Antibody binding to a DUF86 domain-containing protein from Bacillota

Target sequence: MKEHERNARILSSIISYCEQIDTTVRHFGKEYKIFLNNPIYRNAVSLCILQIGEQVGHLSDNFKLLHKEIPWRDIKLMRNIVAHRYGTVDHSITWDVVENDIPALEAFCRNILKKES

Starting heavy and light chains, each numbered sequentially: VH: QVQLVQSGAEVKKPGSSVKVSCKASGGKLDFHGFSWVRQAPGQGLEWMGGIRISRGTTNYAQKFQGRVTITADESTSTAYMELSSLRSEDTAVYYCARVNPITNAAFFWGQGTLVTVSS VL: DIVMTQSPDSLAVSLGERATINCKSSQSLYSPQGVNDSLAWYQQKPGQPPKLLIYWGTVLNSGVPDRFSGSGSGTDFTLTISSLQAEDVAVYYCQQNADSIDTFGQGTKVEIK

Predicted starting complex, target first:
Amino acid sequence: MKEHERNARILSSIISYCEQIDTTVRHFGKEYKIFLNNPIYRNAVSLCILQIGEQVGHLSDNFKLLHKEIPWRDIKLMRNIVAHRYGTVDHSITWDVVENDIPALEAFCRNILKKES
Amino acid sequence: QVQLVQSGAEVKKPGSSVKVSCKASGGKLDFHGFSWVRQAPGQGLEWMGGIRISRGTTNYAQKFQGRVTITADESTSTAYMELSSLRSEDTAVYYCARVNPITNAAFFWGQGTLVTVSS
Amino acid sequence: DIVMTQSPDSLAVSLGERATINCKSSQSLYSPQGVNDSLAWYQQKPGQPPKLLIYWGTVLNSGVPDRFSGSGSGTDFTLTISSLQAEDVAVYYCQQNADSIDTFGQGTKVEIK
Repeated sequence: MKEHERNARILSSIISYCEQIDTTVRHFGKEYKIFLNNPIYRNAVSLCILQIGEQVGHLSDNFKLLHKEIPWRDIKLMRNIVAHRYGTVDHSITWDVVENDIPALEAFCRNILKKES
Repeated sequence: QVQLVQSGAEVKKPGSSVKVSCKASGGKLDFHGFSWVRQAPGQGLEWMGGIRISRGTTNYAQKFQGRVTITADESTSTAYMELSSLRSEDTAVYYCARVNPITNAAFFWGQGTLVTVSS
Repeated sequence: DIVMTQSPDSLAVSLGERATINCKSSQSLYSPQGVNDSLAWYQQKPGQPPKLLIYWGTVLNSGVPDRFSGSGSGTDFTLTISSLQAEDVAVYYCQQNADSIDTFGQGTKVEIK
């Protein structure tokens, strides 16, 4: 599979996980208090964030250089926000990512795919 | 959820320095950036500089180069702006803003800090 | 530095009518990869910090009423309020964030006629 086609599949996968976060938020409720008090809700969102970080790690170096305005390293490292290495996660940080960063990342990925279609 | 709280108003003499703090609650500094923007009475917004902690970069508007220092303390989630060699025309409200790393736009703003420079 | 020039400096519009604000940059704000223009619009009411309305020239920020829209690309951008409300009386700023140094336009004051 050509590099361009592989990157497009990765972008589509990132979009799919962003959509799953949005679906999860609509299902449980768009309020931090609900998110804070529901571990099923938090686990669903956290899995999607982990997968987004994994997918970003598979994007080619050439693609990342062409789009260096996007903080690819920081997006990949978002998965550390939800990692339970010592049993503590600051859920306010996860919620901030859900509200403010996921929509922007989704829009960027869609714009790339739209331009190339 | 995300809230930026700035330090209180200050009155300064010409030639002195001021350091304004901006504490972010509900967020982590290492992913997002901060900008400092001032507004003199009756005037428009003026970008002073910004910091991107994850990139290790700090940038200043040419007008303030050499007089402004922008720093951040990740352990306290606090950004700082220090302006030296103050003049009366530095009298302004100083805003901090949290910058989204993907769009580079300022999604959250502090309440502003009035700095008055008078002899 | 990239210079941002807004027009008009002030604008008086009747309630329910359309308000149009223009912003011009001294250099193209368009990403060479064609995904966005590095242009944001802010609203500032007296005694308040600015509020982000639009990013990437055209994308409406969450919670902003859909009567606000952004258009244009490259060097010429427009903020439109389709039906002016009383709460829209404010100063509006464009901002470029295309390079490491950001700059604001001088602002446009919108008033009710």

All structures and binding outcomes here are computed predictions, not measurements.

Trial 1. The starting design, our baseline, receives heavy glycine 26 to serine, glycine 27 to serine and arginine 98 to methionine. Both glycines graze target Ile93 and Asp96, and the arginine forms a salt bridge with Asp96. This yields a binder predicted to grip less firmly. Heavy Ser26 rests against target Ile93, but the other replacements make no lasting contact. Losing the charge pair probably hurts.

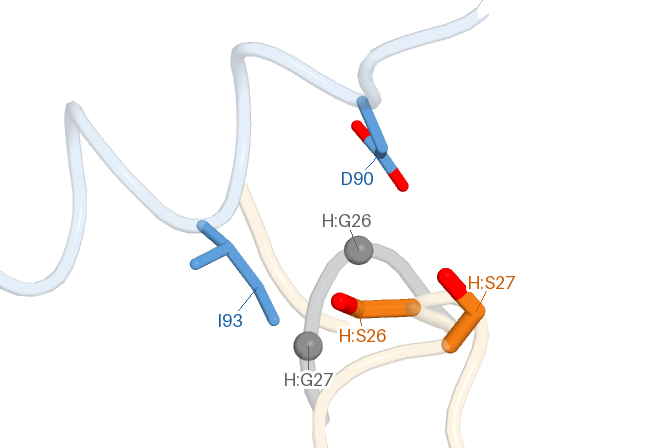
Heavy glycines 26 and 27 to serine near target Asp90 and Ile93, with old side chains gray, new ones orange and target residues blue. These views use one predicted model apiece and draw its polar contacts as dashes; the text follows the consensus of the predictions, so the two can differ.

Trial 2. The replacements are heavy phenylalanine 31 to leucine, histidine 32 to glutamine and proline 101 to threonine. The phenylalanine lies against target Asp74, Met78 and Asp101, the histidine hydrogen-bonds to Asp101, and the proline skims Pro71 and Asp101. With these replacements, the modelled binder appears to bind far less tightly. No reliable complex emerges, perhaps because the contacts around target Asp101 are disturbed together.

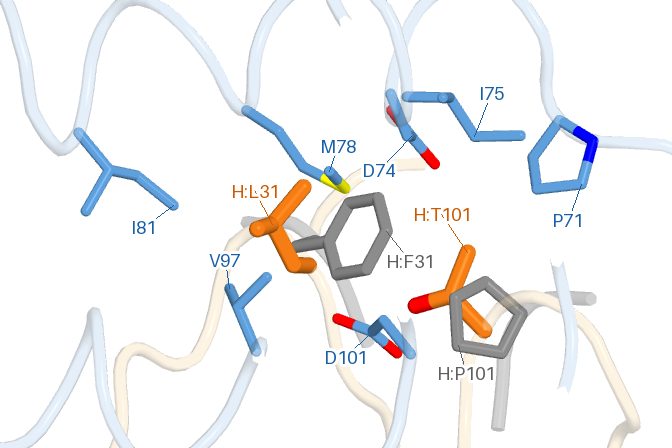
Heavy phenylalanine 31 to leucine and proline 101 to threonine, with target Pro71, Asp74 and Asp101.

Trial 3. Heavy glycine 27 to arginine and phenylalanine 31 to leucine accompany light proline 32 to leucine. The glycine grazes target Asp96, the phenylalanine covers Asp74, Met78 and Asp101, and the proline brushes Lys115. In the prediction, this looks like a step backward. Heavy Arg27 gains a salt bridge to target Asp96, but heavy Leu31 only skims Asp74 and light Leu32 finds no steady partner. The lost packing may outweigh the new charge pair.

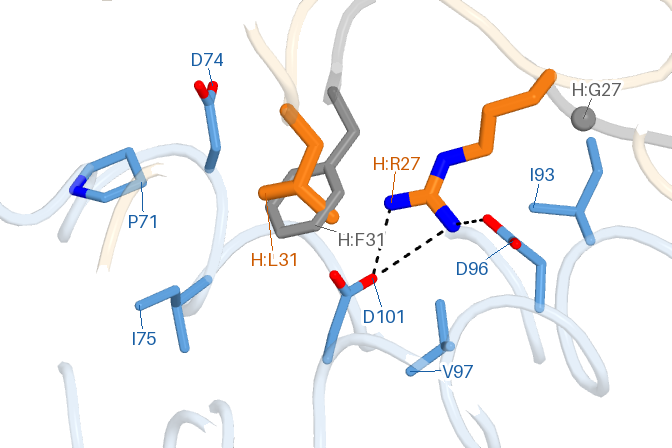
Heavy glycine 27 to arginine and phenylalanine 31 to leucine, with target Asp74, Asp96 and Asp101.

Trial 4. Heavy asparagine 100 to phenylalanine and isoleucine 102 to threonine join light tyrosine 55 to phenylalanine. The asparagine hydrogen-bonds to target Asp101 and the Asn100 backbone. The isoleucine nestles among target Pro71, Ile75, Asp101, Ala104 and Leu105, and the tyrosine brushes Ala104. The predicted effect is strongly unfavorable. The binder has no dependable placement, plausibly because phenylalanine cannot supply those hydrogen bonds and polar threonine suits the largely hydrophobic patch poorly.

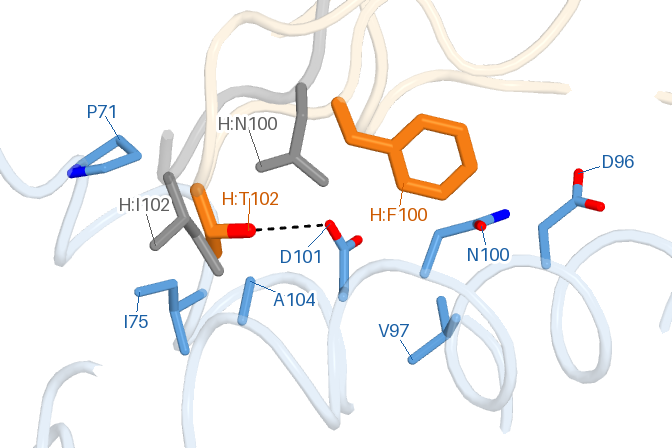
Heavy asparagine 100 to phenylalanine and isoleucine 102 to threonine, with target Ile75, Asn100 and Asp101.

Trial 5. Heavy phenylalanine 31 to leucine is paired with heavy proline 101 to isoleucine. The phenylalanine contacts target Asp74, Met78 and Asp101, while the proline skims Pro71 and Asp101. This variant is expected to bind less tightly than the baseline. Heavy Leu31 meets target Ile81 instead, heavy Ile101 makes only glancing contacts, and heavy Gln1 leaves target Tyr32. Leucine may be a poor substitute for the broad ring.

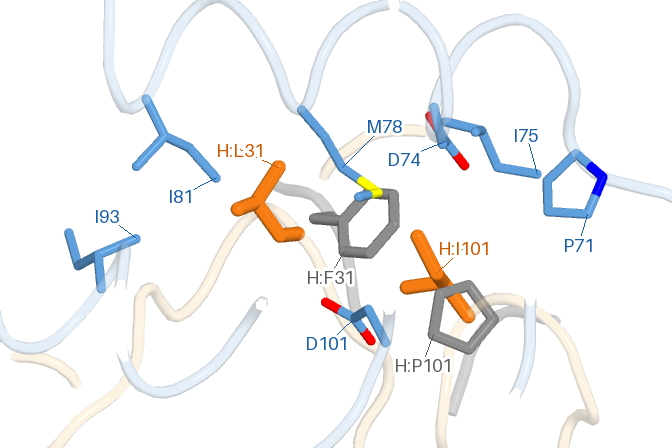
Heavy phenylalanine 31 to leucine and proline 101 to isoleucine, with target Asp74, Met78 and Ile81.

Trial 6. Heavy glycine 26 to leucine and isoleucine 102 to threonine come with light serine 62 to asparagine. The glycine grazes target Ser92, Ile93 and Asp96, the isoleucine fills the patch around Ile75, and the serine brushes Lys30. The result is a much weaker predicted grip. The complex cannot be modelled with confidence, and threonine at heavy 102, shared with trial 4, is a likely contributor.

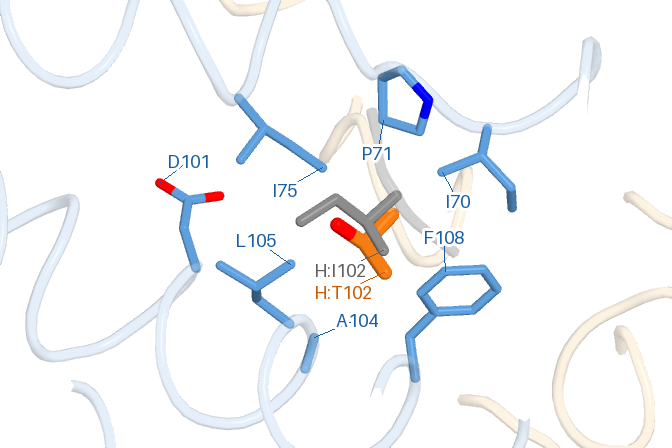
Heavy isoleucine 102 to threonine, with target Pro71, Ile75, Ala104 and Leu105.

Trial 7. Heavy serine 54 to arginine is combined with light tyrosine 55 to alanine. The serine hydrogen-bonds to target Asp74, and the tyrosine brushes Ala104. With this pair, modelled binding appears less tight. Heavy Arg54 lies against target Leu77 without bridging to Asp74, and light Ala55 has no steady contact. Heavy Gly26 gains a backbone hydrogen bond to target Ser92, apparently too little compensation.

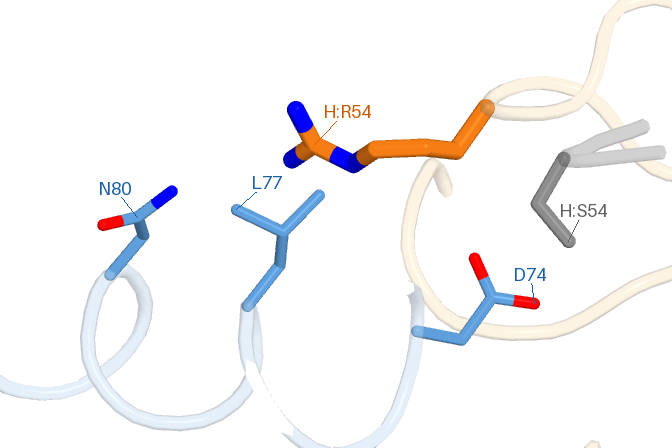
Heavy serine 54 to arginine, with target Asp74, Leu77 and Asn80.

Trial 8. The replacements are heavy glycine 27 to methionine, proline 101 to valine and isoleucine 102 to tyrosine. The glycine grazes target Ile93, the proline skims Pro71, and the isoleucine sits against Ile75, Ala104 and Leu105. Computationally, this looks like a large step backward. No trustworthy arrangement is found. Tyrosine may be too bulky for a patch that fits isoleucine.

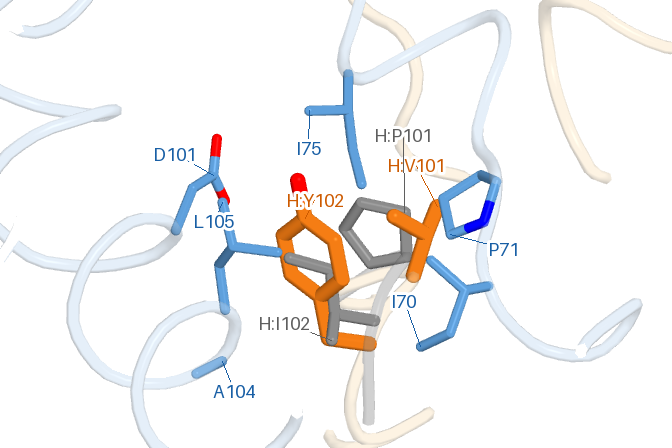
Heavy proline 101 to valine and isoleucine 102 to tyrosine, with target Pro71, Ile75 and Leu105.

Trial 9. Heavy phenylalanine 107 to glutamate accompanies light glycine 34 to aspartate. The phenylalanine has no steady target contact, and the glycine brushes target Lys115. The predicted effect is favorable, and both replacements enter the baseline. Light Asp34 hydrogen-bonds to target His67 and leans on Phe108. This probably drives the gain, since heavy Glu107 sits near the like-charged target Asp101, though neither replacement is tested alone.

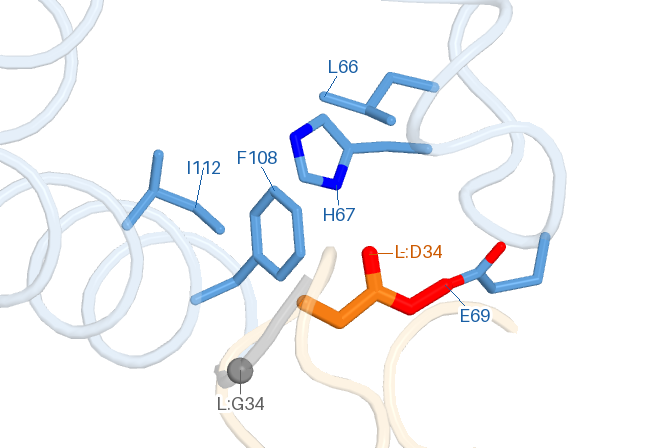
Light glycine 34 to aspartate, with target Leu66, His67 and Phe108.

Trial 10. Heavy phenylalanine 31 to arginine joins light glutamine 33 to serine. The phenylalanine covers target Asp74, Met78 and Asp101, while the glutamine touches Leu66 and hydrogen-bonds through its backbone to His67. This variant is predicted to bind far less tightly than the baseline. Light Ser33 keeps those contacts. Heavy Arg31 bridges to target Asp96 and Asp101, but heavy His32 loses its bond to Asp101, suggesting that the arginine displaces a useful neighbor.

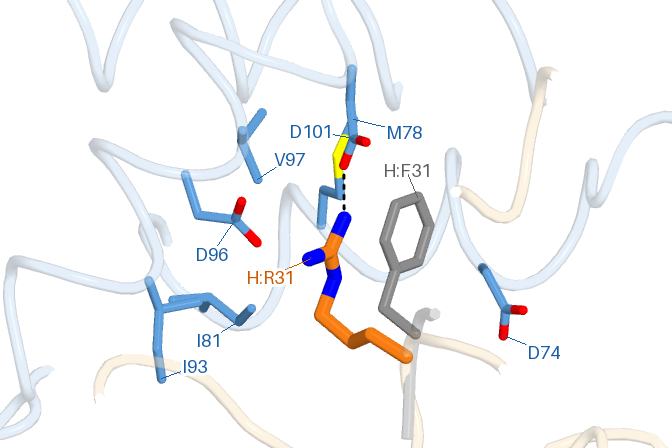
Heavy phenylalanine 31 to arginine, with target Asp74, Asp96 and Asp101.

Trial 11. Heavy isoleucine 102 to valine and phenylalanine 108 to threonine come with light aspartate 34 to threonine. The isoleucine contacts target Ile75, Ala104 and Leu105, the phenylalanine rests on Asn100, and the aspartate engages His67 and Phe108. These yield a binder expected to grip far less firmly. Its placement is uncertain, possibly because hydrophobic contacts shrink while the bond to target His67 is disturbed.

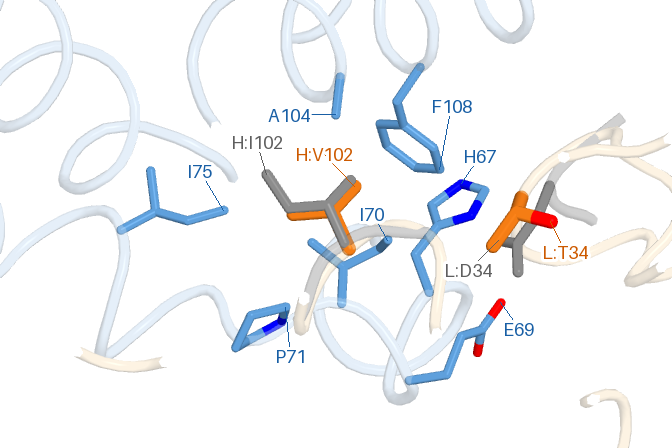
Heavy isoleucine 102 to valine and light aspartate 34 to threonine, overlaid on the baseline complex with target His67, Ile75 and Phe108.

Trial 12. Heavy lysine 28 to asparagine and histidine 32 to arginine accompany light glycine 57 to alanine. The lysine lies against target Ile93, the histidine hydrogen-bonds to Asp101, and the glycine has no steady contact. With these replacements, modelled binding appears tighter, and all are carried forward. Heavy Asn28 keeps target Ile93 and adds a backbone hydrogen bond to Asp96, while light Ala57 stays unengaged. Heavy Arg32 bridges to target Asp96 and Asp101, so its positive charge likely suits this acidic stretch.

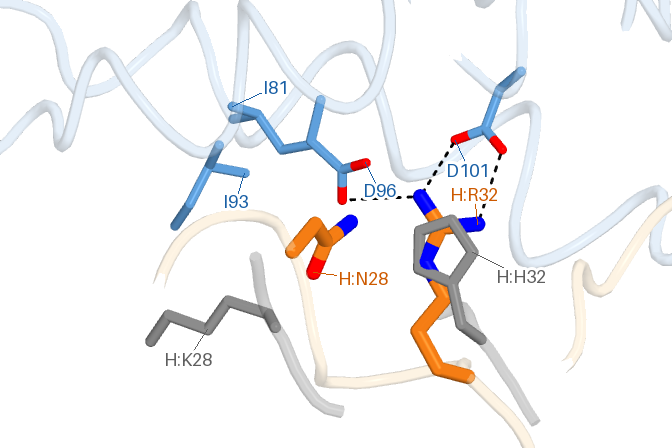
Heavy lysine 28 to asparagine and histidine 32 to arginine, with target Ile93, Asp96 and Asp101.

Trial 13. The replacements are heavy phenylalanine 31 to arginine, isoleucine 53 to leucine and proline 101 to isoleucine. The phenylalanine now rests on target Asp74, the isoleucine has no steady contact, and the proline skims Glu69, Pro71 and Asp101. In the prediction, this looks like an improvement, and it becomes the baseline. Heavy Arg31 bridges to target Asp74 despite the nearby positive Arg73, heavy Ile101 settles against target Pro71 and Asp74, and heavy Leu53 remains unengaged. Heavy Arg32 releases target Asp96 but holds Asp101, which may be what steers heavy Arg31 to a different partner than in trial 10.

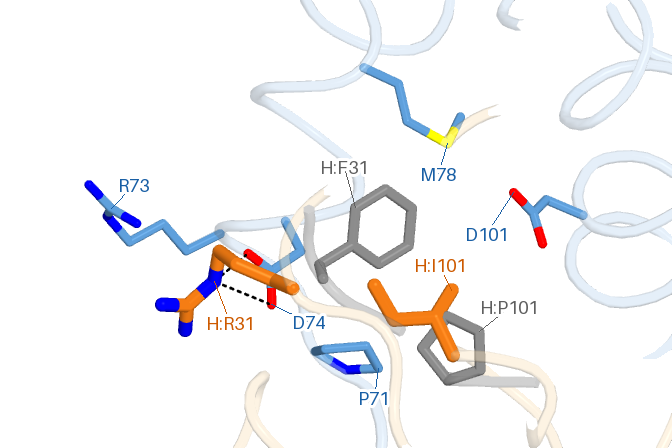
Heavy phenylalanine 31 to arginine and proline 101 to isoleucine, with target Pro71, Arg73 and Asp74.

Trial 14. Heavy arginine 32 to glutamine and serine 54 to isoleucine join light asparagine 36 to threonine. The arginine bridges to target Asp101, the serine grazes Pro71 and Asp74, and the asparagine brushes Asn111. The computed effect is strongly unfavorable. Heavy Ile54 meets target Asp74 and light Thr36 still brushes Asn111, but heavy Gln32 only skims target Asp96. The lost salt bridge probably matters, especially as heavy Glu107 now also approaches the like-charged target Asp96.

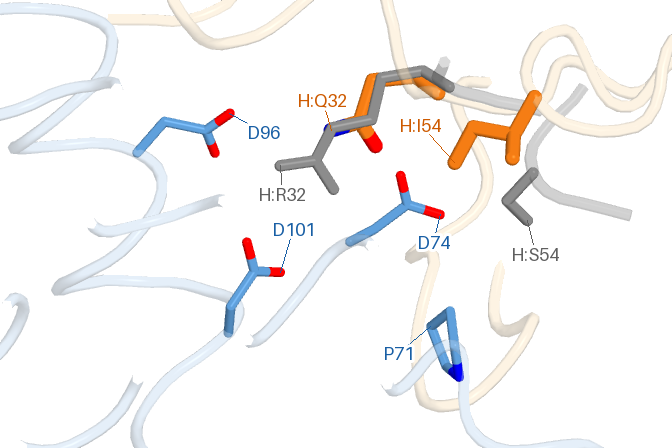
Heavy arginine 32 to glutamine and serine 54 to isoleucine, with target Asp74, Asp96 and Asp101.

Trial 15. Heavy glycine 27 to tyrosine comes with light valine 35 to glutamate and tyrosine 55 to isoleucine. The glycine and valine make backbone hydrogen bonds to target Ser92 and Asn111, respectively. The valine also touches target Lys115, and the tyrosine rests on Ala104. This variant is expected to bind far less tightly than the baseline. Without a reliable complex, contacts cannot explain why, although bulk replacing the glycine could contribute.

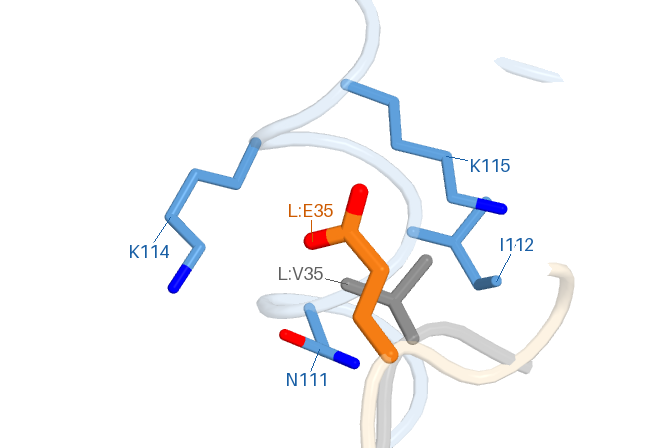
Light valine 35 to glutamate, with target Asn111, Ile112 and Lys115.

The best design comes from trial 13 and includes the replacements from trials 9 and 12. It has a confidently modelled interface and is predicted to bind far better than the start.

Final sequences: VH: QVQLVQSGAEVKKPGSSVKVSCKASGGNLDRRGFSWVRQAPGQGLEWMGGIRLSRGTTNYAQKFQGRVTITADESTSTAYMELSSLRSEDTAVYYCARVNIITNAAEFWGQGTLVTVSS VL: DIVMTQSPDSLAVSLGERATINCKSSQSLYSPQDVNDSLAWYQQKPGQPPKLLIYWATVLNSGVPDRFSGSGSGTDFTLTISSLQAEDVAVYYCQQNADSIDTFGQGTKVEIK

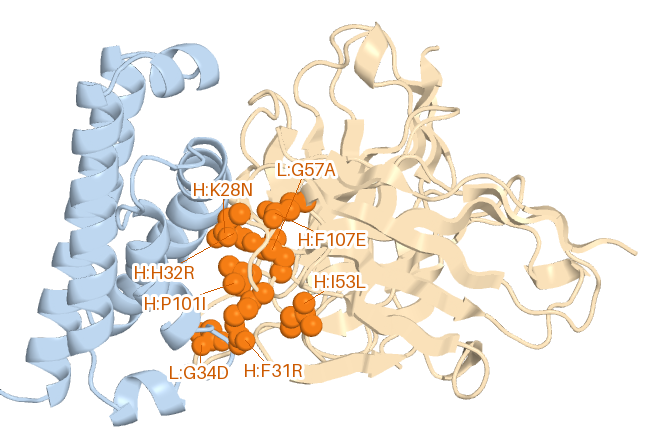
The final complex, with the target pale blue, the binder pale orange and changed side chains as orange spheres.

The predictions favor positive side chains facing the target's acidic residues: heavy Arg31, Arg32, Arg55 and Arg98 pair with target Asp74, Asp101, Glu69 and Asp96, respectively. Heavy Asn28 and Asn100 add hydrogen bonds. The nonpolar surface around target Pro71, Ile75 and Leu105 suits isoleucines at heavy 101 and 102, although heavy Arg31 and Ile101 appear in a gain only together, with heavy Arg32 in place. On the light chain, the predictions favor Asp34 bonding to target His67, Val35 against target Asn111, and aromatic Tyr55 and Trp56 over target Ala104.

They argue against resizing heavy Ile102, replacing heavy Gly27, placing leucine at heavy 31 or removing the charge at heavy 32 or 98, though these replacements are all tested alongside others. Extra salt bridges appear to offer little when they cost existing packing or a neighbor's bond.